Side-chain replacements in a minibinder against a Clostridioides difficile DHH family phosphoesterase

The target was a DHH family phosphoesterase from Clostridioides difficile, or possibly a single domain of that protein.

Target sequence: WEVQSKVSSIVLTQDMMNRNNISFNDVDGITTYTRDIKGIEVGILFKEKKQNEIKVSFRSKNYVDVSEIAKLFGGGGHVRAAGCTIRDSIDNAKKMVLEAVLKSI

Starting minibinder, 71 residues: MSKEEKINQFGLALIVVLMLGYEDEYEEAKKSGDAEKIKKLVKRIMEENKDKMKKNKIAKFFYEEAKRELQ

Predicted complex (target, then binder):
């Protein structure tokens, strides 16, 4: 979990999900917790589906259109809830996504 | 490392604190800027509420990962 400006994010790796017997789809709803933190506008969840395949979920609170951010990475969705898939390492996916989100705030 | 960076290293534990409804207590402790005080608070909240976190699969997942994070 990281916070920068009005953005928070969580990273869930395959190892974390496997050792707790959590399926990839069981955790989709937690992105709202990253957004609902006091002072946060955009919450982000990064999920490792497999090596170099990162599913990214966005939620916004008040004014950011996260569907426009997701489109930058070939994804989409709704103004308050969107997603994309990034075929890169978790570290690179975090870097690219956080840069794009911070420009939208 | 800034005080804010040291505090933010409690990542998943902070999600557990929020899931349990203790955001106001965390924000008050955060004003102290004392990472050890915050760590003690988070550990106390988690221990006092461990049975609640173990009621469902998702809550238990975050609780167990947060415990690993705090070690």
């Amino acid at each position: 979990w990281e916070v920068q400006s009005k953005v928070s994010s969580i990273v869930l790796t395959q190892d974390m999900m496997n050792r707790n017997n959590i399926s990839f789809n069981d955790v989709d709803g937690i992105t709202t917790y990253t957004r609902d933190i006091k002072g946060i506008e955009v919450g982000i969840l990064f999920k490792e589906k497999k090596q170099n395949e990162i599913k990214v979920s966005f939620r916004s609170k008040n004014y950011v259109d996260v569907s426009e951010i997701a489109k930058l990475f070939g994804g989409g969705g709704h103004v308050r809830a969107a997603g994309c898939t990034i075929r890169d390492s978790i570290d690179n996916a975090k870097k690219m996504v956080l840069e794009a989100v911070l420009k939208s705030i | 490392m800034s005080k804010e960076e040291k505090i933010n290293q409690f990542g998943l534990a902070l999600i557990v604190v929020l899931m349990l409804g203790y955001e106001d207590e965390y924000e008050e402790a955060k004003k102290s800027g004392d990472a050890e005080k915050i760590k003690k608070l988070v550990k106390r909240i988690m221990e006092e509420n461990k049975d609640k976190m173990k009621k469902n699969k998702i809550a238990k997942f975050f609780y167990e990962e947060a415990k690993r994070e705090l070690q």

The target site comprised strand residues Ile10, Val11 and Leu12, helical residues Met16, Met17, Arg19, Asn20, Asp26, Val27, Ile30 and Tyr33, and loop residues Ile22, Ile37 and Lys38. All structures and binding effects were computed, not measured. Replacements were made only in the binder, and each mutant was built from and compared with the reference, the best design up to that point.

Mutant 1, Phe61Arg + Phe62Trp, altered neighbors in helix 4. Phe61 had lain against target Leu12, Met16, Met17, Asn20, Ile22 and Val27, and Phe62 against target Ile30. The calculation strongly disfavored the pair. No reliable binding mode was found, plausibly because arginine put a charge in a largely nonpolar pocket, although the bulkier tryptophan may have contributed.

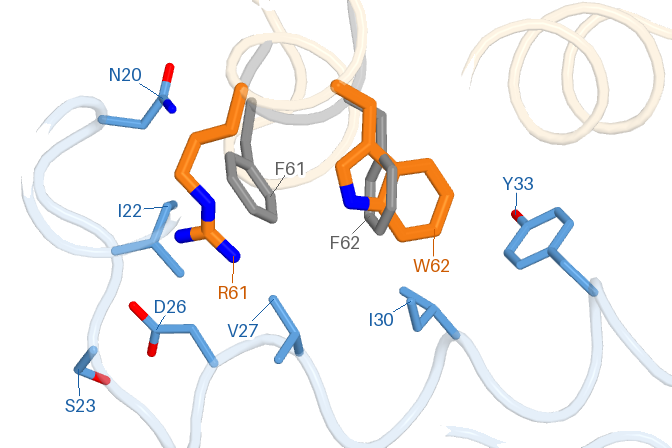
Phe61Arg + Phe62Trp laid onto the earlier pose near target Ile22, Val27 and Ile30, with old side chains gray, new ones orange and target residues blue. Each close-up shows one of several predicted models, with close polar atoms joined by dashes; the text goes by what most predictions agree on, which may be fewer bonds.

Mutant 2 was Asn8Asp + Glu65Ile. Asn8, in helix 1, had grazed target Trp1. Glu65, in helix 4, had rested on target Met16 and Asn20, with a salt bridge to target Arg19 and a hydrogen bond to that asparagine. The result was a predicted loss. The pose was uncertain, perhaps because isoleucine can make neither polar interaction.

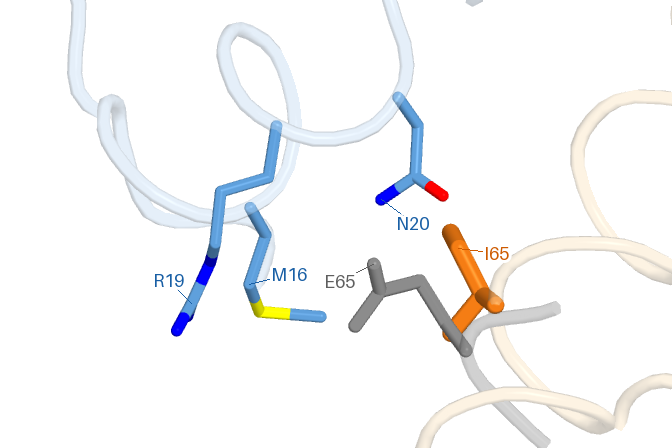
Glu65Ile beside target Met16, Arg19 and Asn20.

Mutant 3, Phe61Val + Glu65Ile, replaced both the ring in the pocket around target Met16 and the acid paired with target Arg19. It was predicted to impair binding, and the complex could not be modelled with confidence. Valine is nonpolar but was probably too short to fill the pocket, on top of any cost from removing the acid.

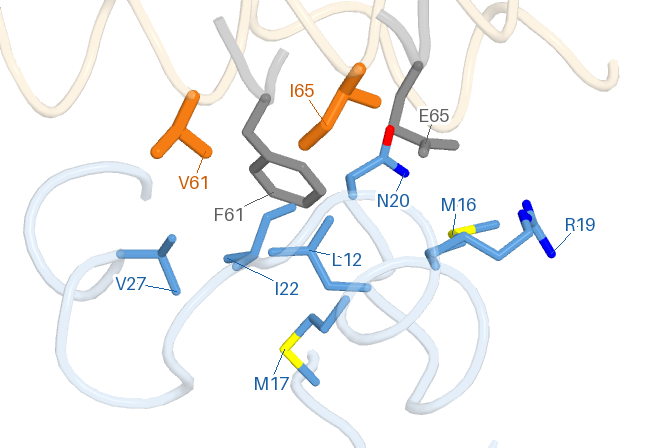
Phe61Val + Glu65Ile with target Leu12, Met16, Arg19, Asn20 and Val27.

Mutant 4, Ala13Gly + Lys30Asp, changed residues in helices 1 and 2 that had no persistent contact with the target. It was expected to enhance affinity and became the reference. The new residues also made no steady contact, but binder Asn8 gained a hydrogen bond to target Ser9, binder Ile15 reached target Ile30, and binder Phe62 reached target Val27. The effect was presumably indirect and could not be assigned to either replacement.

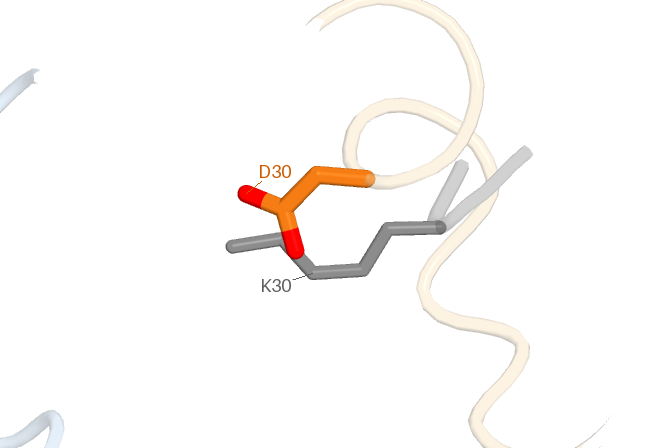
Lys30Asp, with no target residue near enough to be drawn.

In mutant 5, Ile15Val + Glu65Gln, the original helix 1 isoleucine had contacted target Ile10, Ile30, Tyr33 and Thr34, while Glu65 had bonded to target Arg19 and Asn20. A large loss was predicted, with no dependable pose. Both replacements are conservative, but valine has one carbon fewer for packing and glutamine lacks the charge for a salt bridge; either might have mattered.

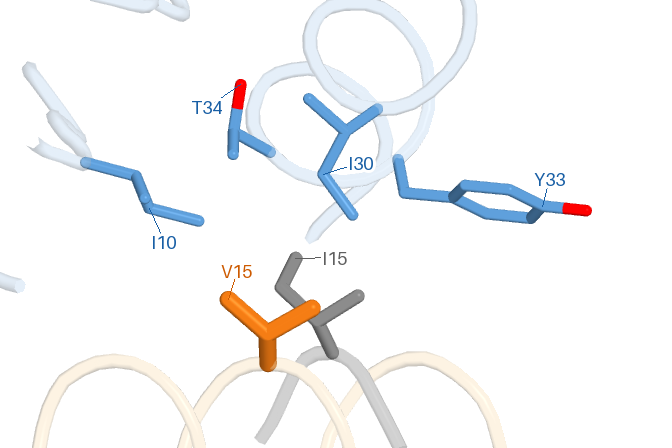
Ile15Val among target Ile10, Ile30, Tyr33 and Thr34.

Mutant 6 combined Leu12Gly + Glu65Asp. Binder Leu12 had leaned on target Ile10, and Glu65 on target Met16 beside its polar partners. The combination was computed to be highly unfavorable, and its placement was unresolved. Aspartate kept the charge but may have been too short to reach target Arg19, while glycine removed a nonpolar side chain and could have loosened helix 1.

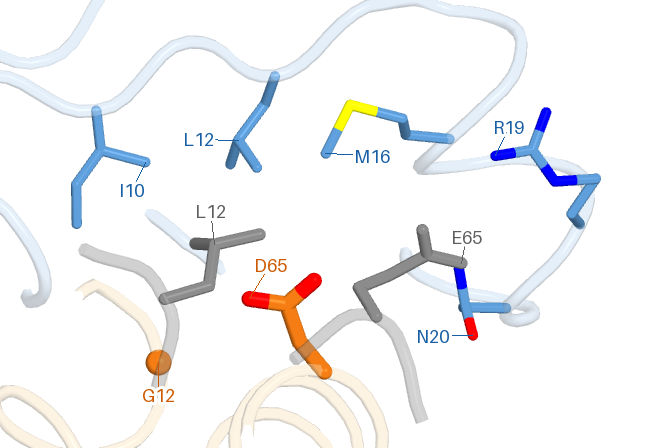
Leu12Gly + Glu65Asp near target Ile10, Met16, Arg19 and Asn20.

Mutant 7, Phe61Leu + Glu65Phe, altered the pocket residue and the partner of target Arg19, which had both touched target Met16. It was expected to reduce affinity sharply. No credible complex emerged, suggesting that a ring at the polar rim was no substitute for the original ring and acid.

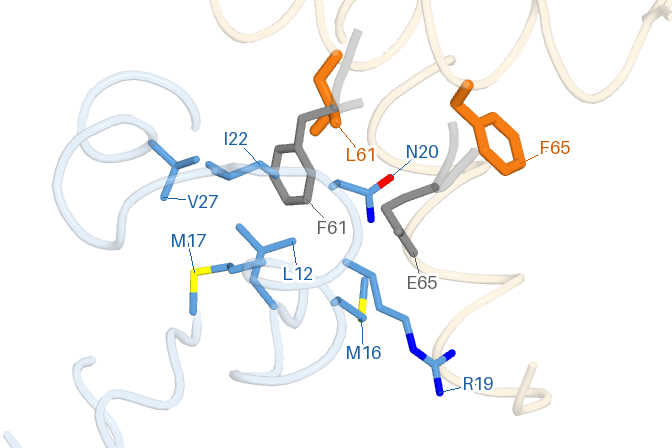
Phe61Leu + Glu65Phe with target Met16, Met17, Arg19, Asn20 and Ile22.

Mutant 8 was Phe61Leu + Arg68Gln. Phe61 had occupied the pocket, and Arg68, further along helix 4, had lain against the similarly charged target Arg19. This mutant was heavily disfavored by the calculation and lacked a trustworthy pose. Glutamine should have eased any charge repulsion, so the smaller, nonplanar leucine was the likelier cause, though it was not tested alone.

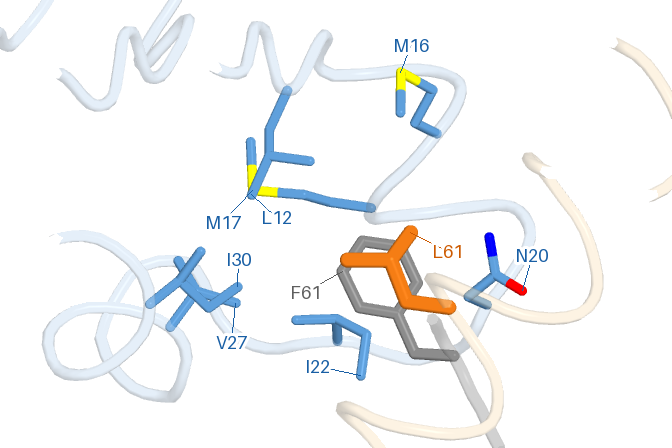
Phe61Leu among target Leu12, Met16, Met17, Ile22 and Val27.

Mutant 9, Glu27Gln + Glu65Leu, neutralized two acids: Glu27 of helix 2, which had touched target Lys38, and Glu65, which had paired with target Arg19. Binding was predicted to be severely impaired. The binder could not be placed reliably, possibly because attraction to these basic residues had helped to orient it.

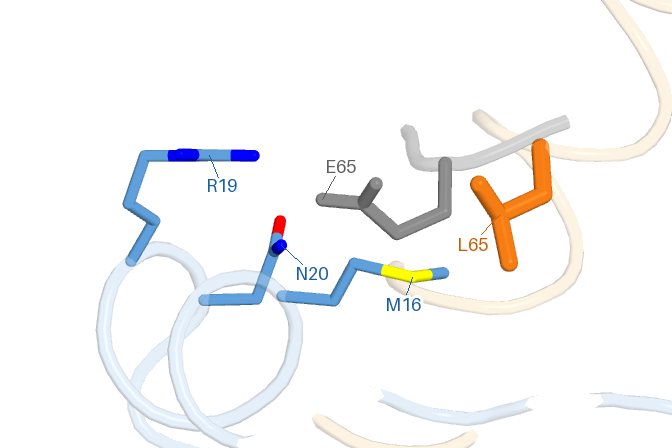
Glu65Leu next to target Met16, Arg19 and Asn20.

Mutant 10 carried Asn8Leu + Arg68Lys. Asn8 had hydrogen-bonded to target Ser9, and Arg68 had rested on target Arg19. The replacements were computed to be unfavorable. The binder moved, Leu8 only brushed target Val7, Ser8 and Ser9, and binder Ile15 left target Ile30. Lys68 stayed near target Arg19 without packing on it, so contacts were apparently given up while the repulsion remained.

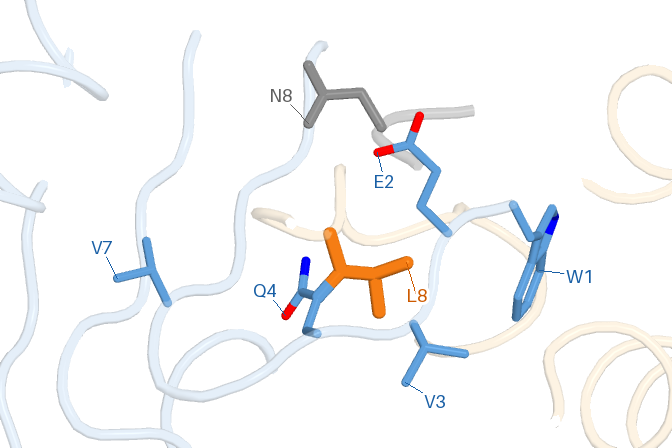
Asn8Leu near target Trp1, Val3, Gln4 and Val7, with the old binder laid onto the new pose.

In mutant 11, Leu18Ala + Phe61Tyr, the helix 1 leucine had covered target Tyr33 and Ile37, and Phe61 had sat between target Met16, Ile22 and their neighbors. The predicted loss was large, and no convincing pose was obtained. Tyrosine retained the ring, but its hydroxyl may have fitted the pocket poorly; the trimming of Leu18 could equally have been responsible.

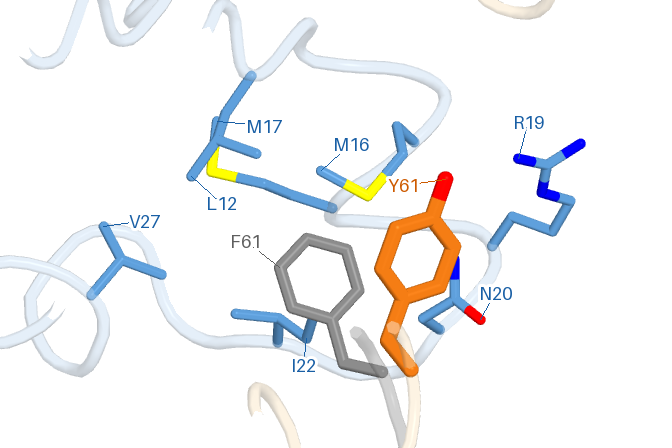
Phe61Tyr surrounded by target Leu12, Met16, Met17, Asn20, Ile22 and Val27.

Mutant 12, Leu12Ile + Leu18Ile, exchanged binder leucines that had contacted target Ile10 and target Tyr33 and Ile37, respectively. Predicted binding was essentially unchanged, and the reference was kept. Both isoleucines preserved those contacts and binder Ile12 added target Met16, but binder Ile15 lost target Ile30 and binder Phe62 lost target Val27. Side chains of equal size and nonpolar character seemed to be tolerated here.

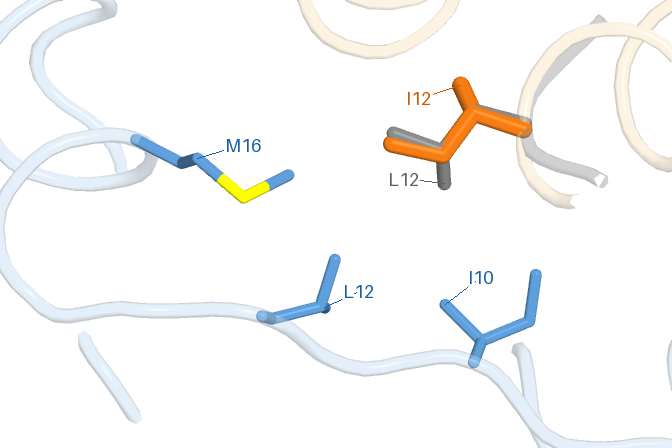
Leu12Ile with target Ile10, Leu12 and Met16.

Mutant 13 was Tyr26Trp + Phe62Ile. Tyr26, in helix 2, had skimmed target Ile37, and Phe62 had contacted target Leu12, Val27 and Ile30. The calculation was about neutral, and neither replacement was retained. In a shifted pose, Trp26 had no lasting contact and Ile62 kept only target Ile30. Binder Ile58 gained target Ile22, perhaps offsetting the lost contacts of binder Asn8 with target Ser9 and binder Ile15 with target Ile30.

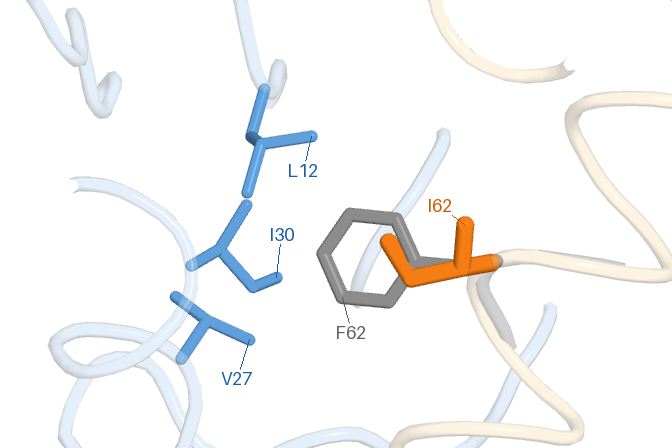
Phe62Ile facing target Leu12, Val27 and Ile30.

Mutant 14, Glu27Lys + Lys57Tyr, replaced the acid beside target Lys38 and a helix 4 lysine that had lain on target Ile22. It was expected to reduce affinity, and its pose was in doubt. Lys27 may have repelled target Lys38, while tyrosine removed a positive charge near target Asp26, the salt-bridge partner of Lys57 in the starting design.

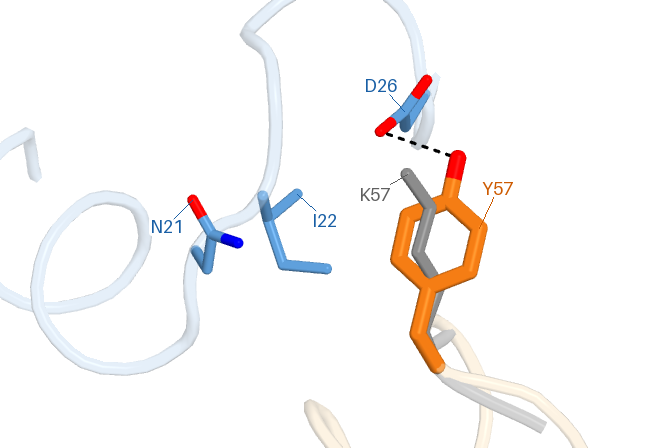
Lys57Tyr near target Asn21, Ile22 and Asp26.

In mutant 15, Glu4Phe + Phe61Ile, Glu4 of helix 1 had touched target Leu98, and Phe61 had filled the pocket by target Met17 and Val27. The pair was computed to be strongly unfavorable, with no well-defined complex. Branched isoleucine probably could not reproduce the ring's broad contact, although Phe4 may also have interfered.

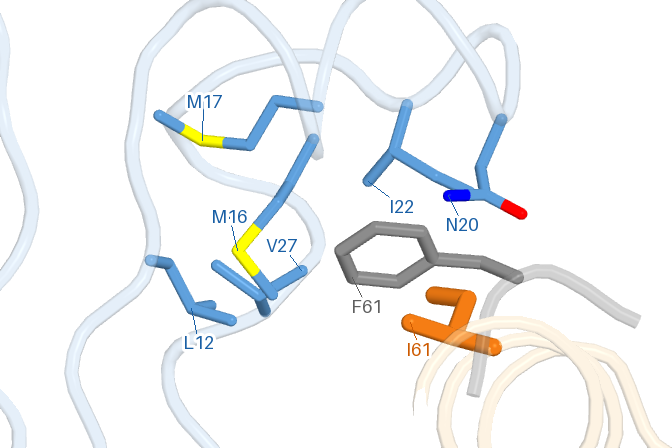
Phe61Ile amid target Leu12, Met16, Met17, Ile22 and Val27.

Mutant 16, Phe61Lys + Arg68Lys, put lysines in place of the pocket ring and the arginine adjoining target Arg19. A substantial loss was predicted. The binding mode was unresolved; as with arginine at position 61, burying a charge among nonpolar residues was a likely penalty.

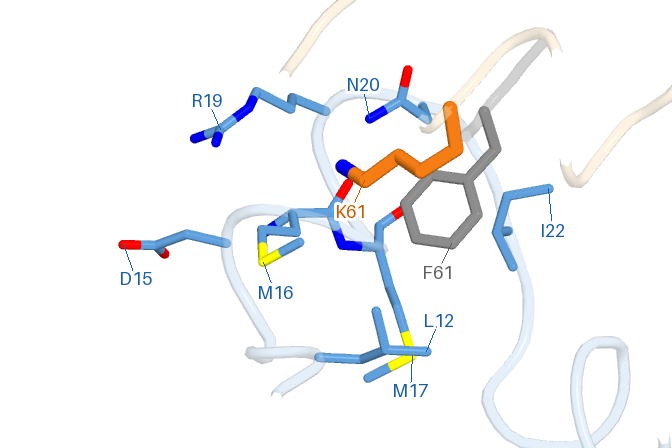
Phe61Lys laid onto the earlier pose near target Leu12, Asp15, Met16 and Ile22.

Mutant 17, Phe61Met + Arg68Lys, changed the same residues, which had contacted the target's pocket and its Arg19. It was disfavored by the calculation and gave no reliable pose. The loss was smaller than with Lys61 in the otherwise identical mutant 16, consistent with a pocket that prefers a nonpolar chain to a charged one.

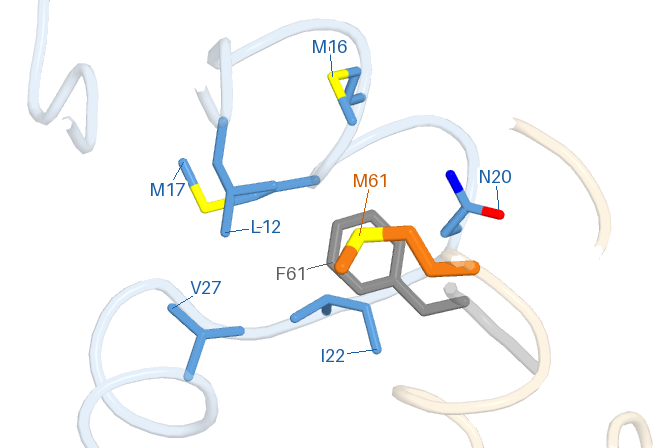
Phe61Met with target Leu12, Met16, Met17, Ile22 and Val27.

Mutant 18 was Met19Asn + Glu64Asn. Met19, in the loop after helix 1, had rested on target Tyr33, and Glu64, in helix 4, had scarcely reached target Asn20. It was predicted to improve binding greatly and became the reference. Asn64 hydrogen-bonded to target Asn20, while Asn19 made no steady contact. The pose shifted, bringing binder Met1, Lys6 and Gln9 onto target Val11, Met16 and Ile10, respectively. Binder Asn8, Leu14 and Ile15 lost their respective contacts with target Ser9, Ile37 and Ile10. The new bond and the reseated helix 1 may both have helped, but the replacements were not separated.

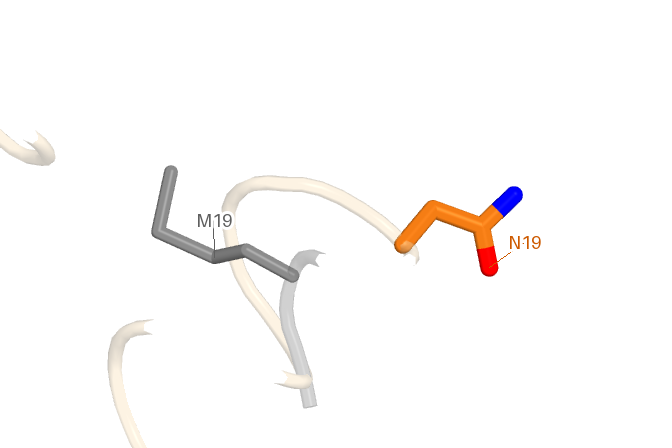
Met19Asn with the old binder laid onto the new pose and no target residue close enough to be drawn.

The best design overall thus carried Ala13Gly + Met19Asn + Lys30Asp + Glu64Asn. It showed a large predicted gain over the starting design, and its interface was modelled with confidence.

Final sequence: MSKEEKINQFGLGLIVVLNLGYEDEYEEADKSGDAEKIKKLVKRIMEENKDKMKKNKIAKFFYNEAKRELQ

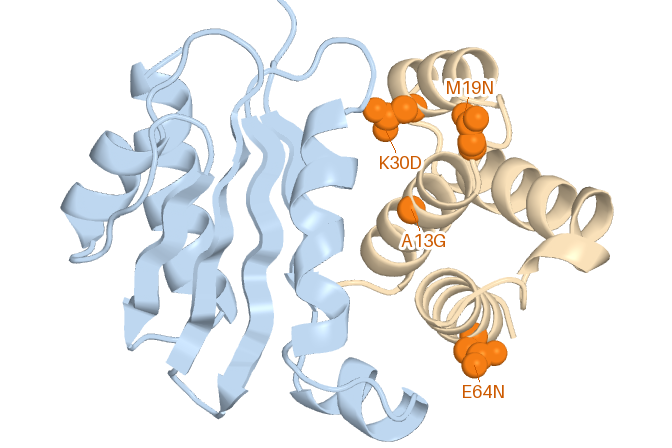
The final complex, with the target pale blue, the binder pale orange and side chains differing from the start as orange spheres.

The predictions favored a binder anchored by helix 4, with Phe61 in the pocket formed by target Leu12, Met16, Met17, Asn20, Ile22 and Val27. At the rim, they favored Glu65 bonding to target Arg19 and Asn20, joined by Asn64 at the same target asparagine. Every mutant that altered position 61 or 65 was disfavored, although each included a second replacement. Binder Lys57 and Asp24 supplied complementary charges for target Asp26 and Lys38, and nonpolar binder Ile58 and Phe62 covered target Ile30, with isoleucine tolerated at position 62.

In helix 1, the favored pose placed Phe10 on target Leu12 and Met16, Gln9 in a hydrogen bond with the backbone of target Val11, and binder Leu12, Val16 and Val17 on the patch formed by target Tyr33 and Ile37. The calculations argued against charged, smaller or hydroxylated side chains at position 61, against shortening or neutralizing Glu65, and, more tentatively, against trimming the nonpolar residues of helix 1 or placing a positive charge beside target Lys38.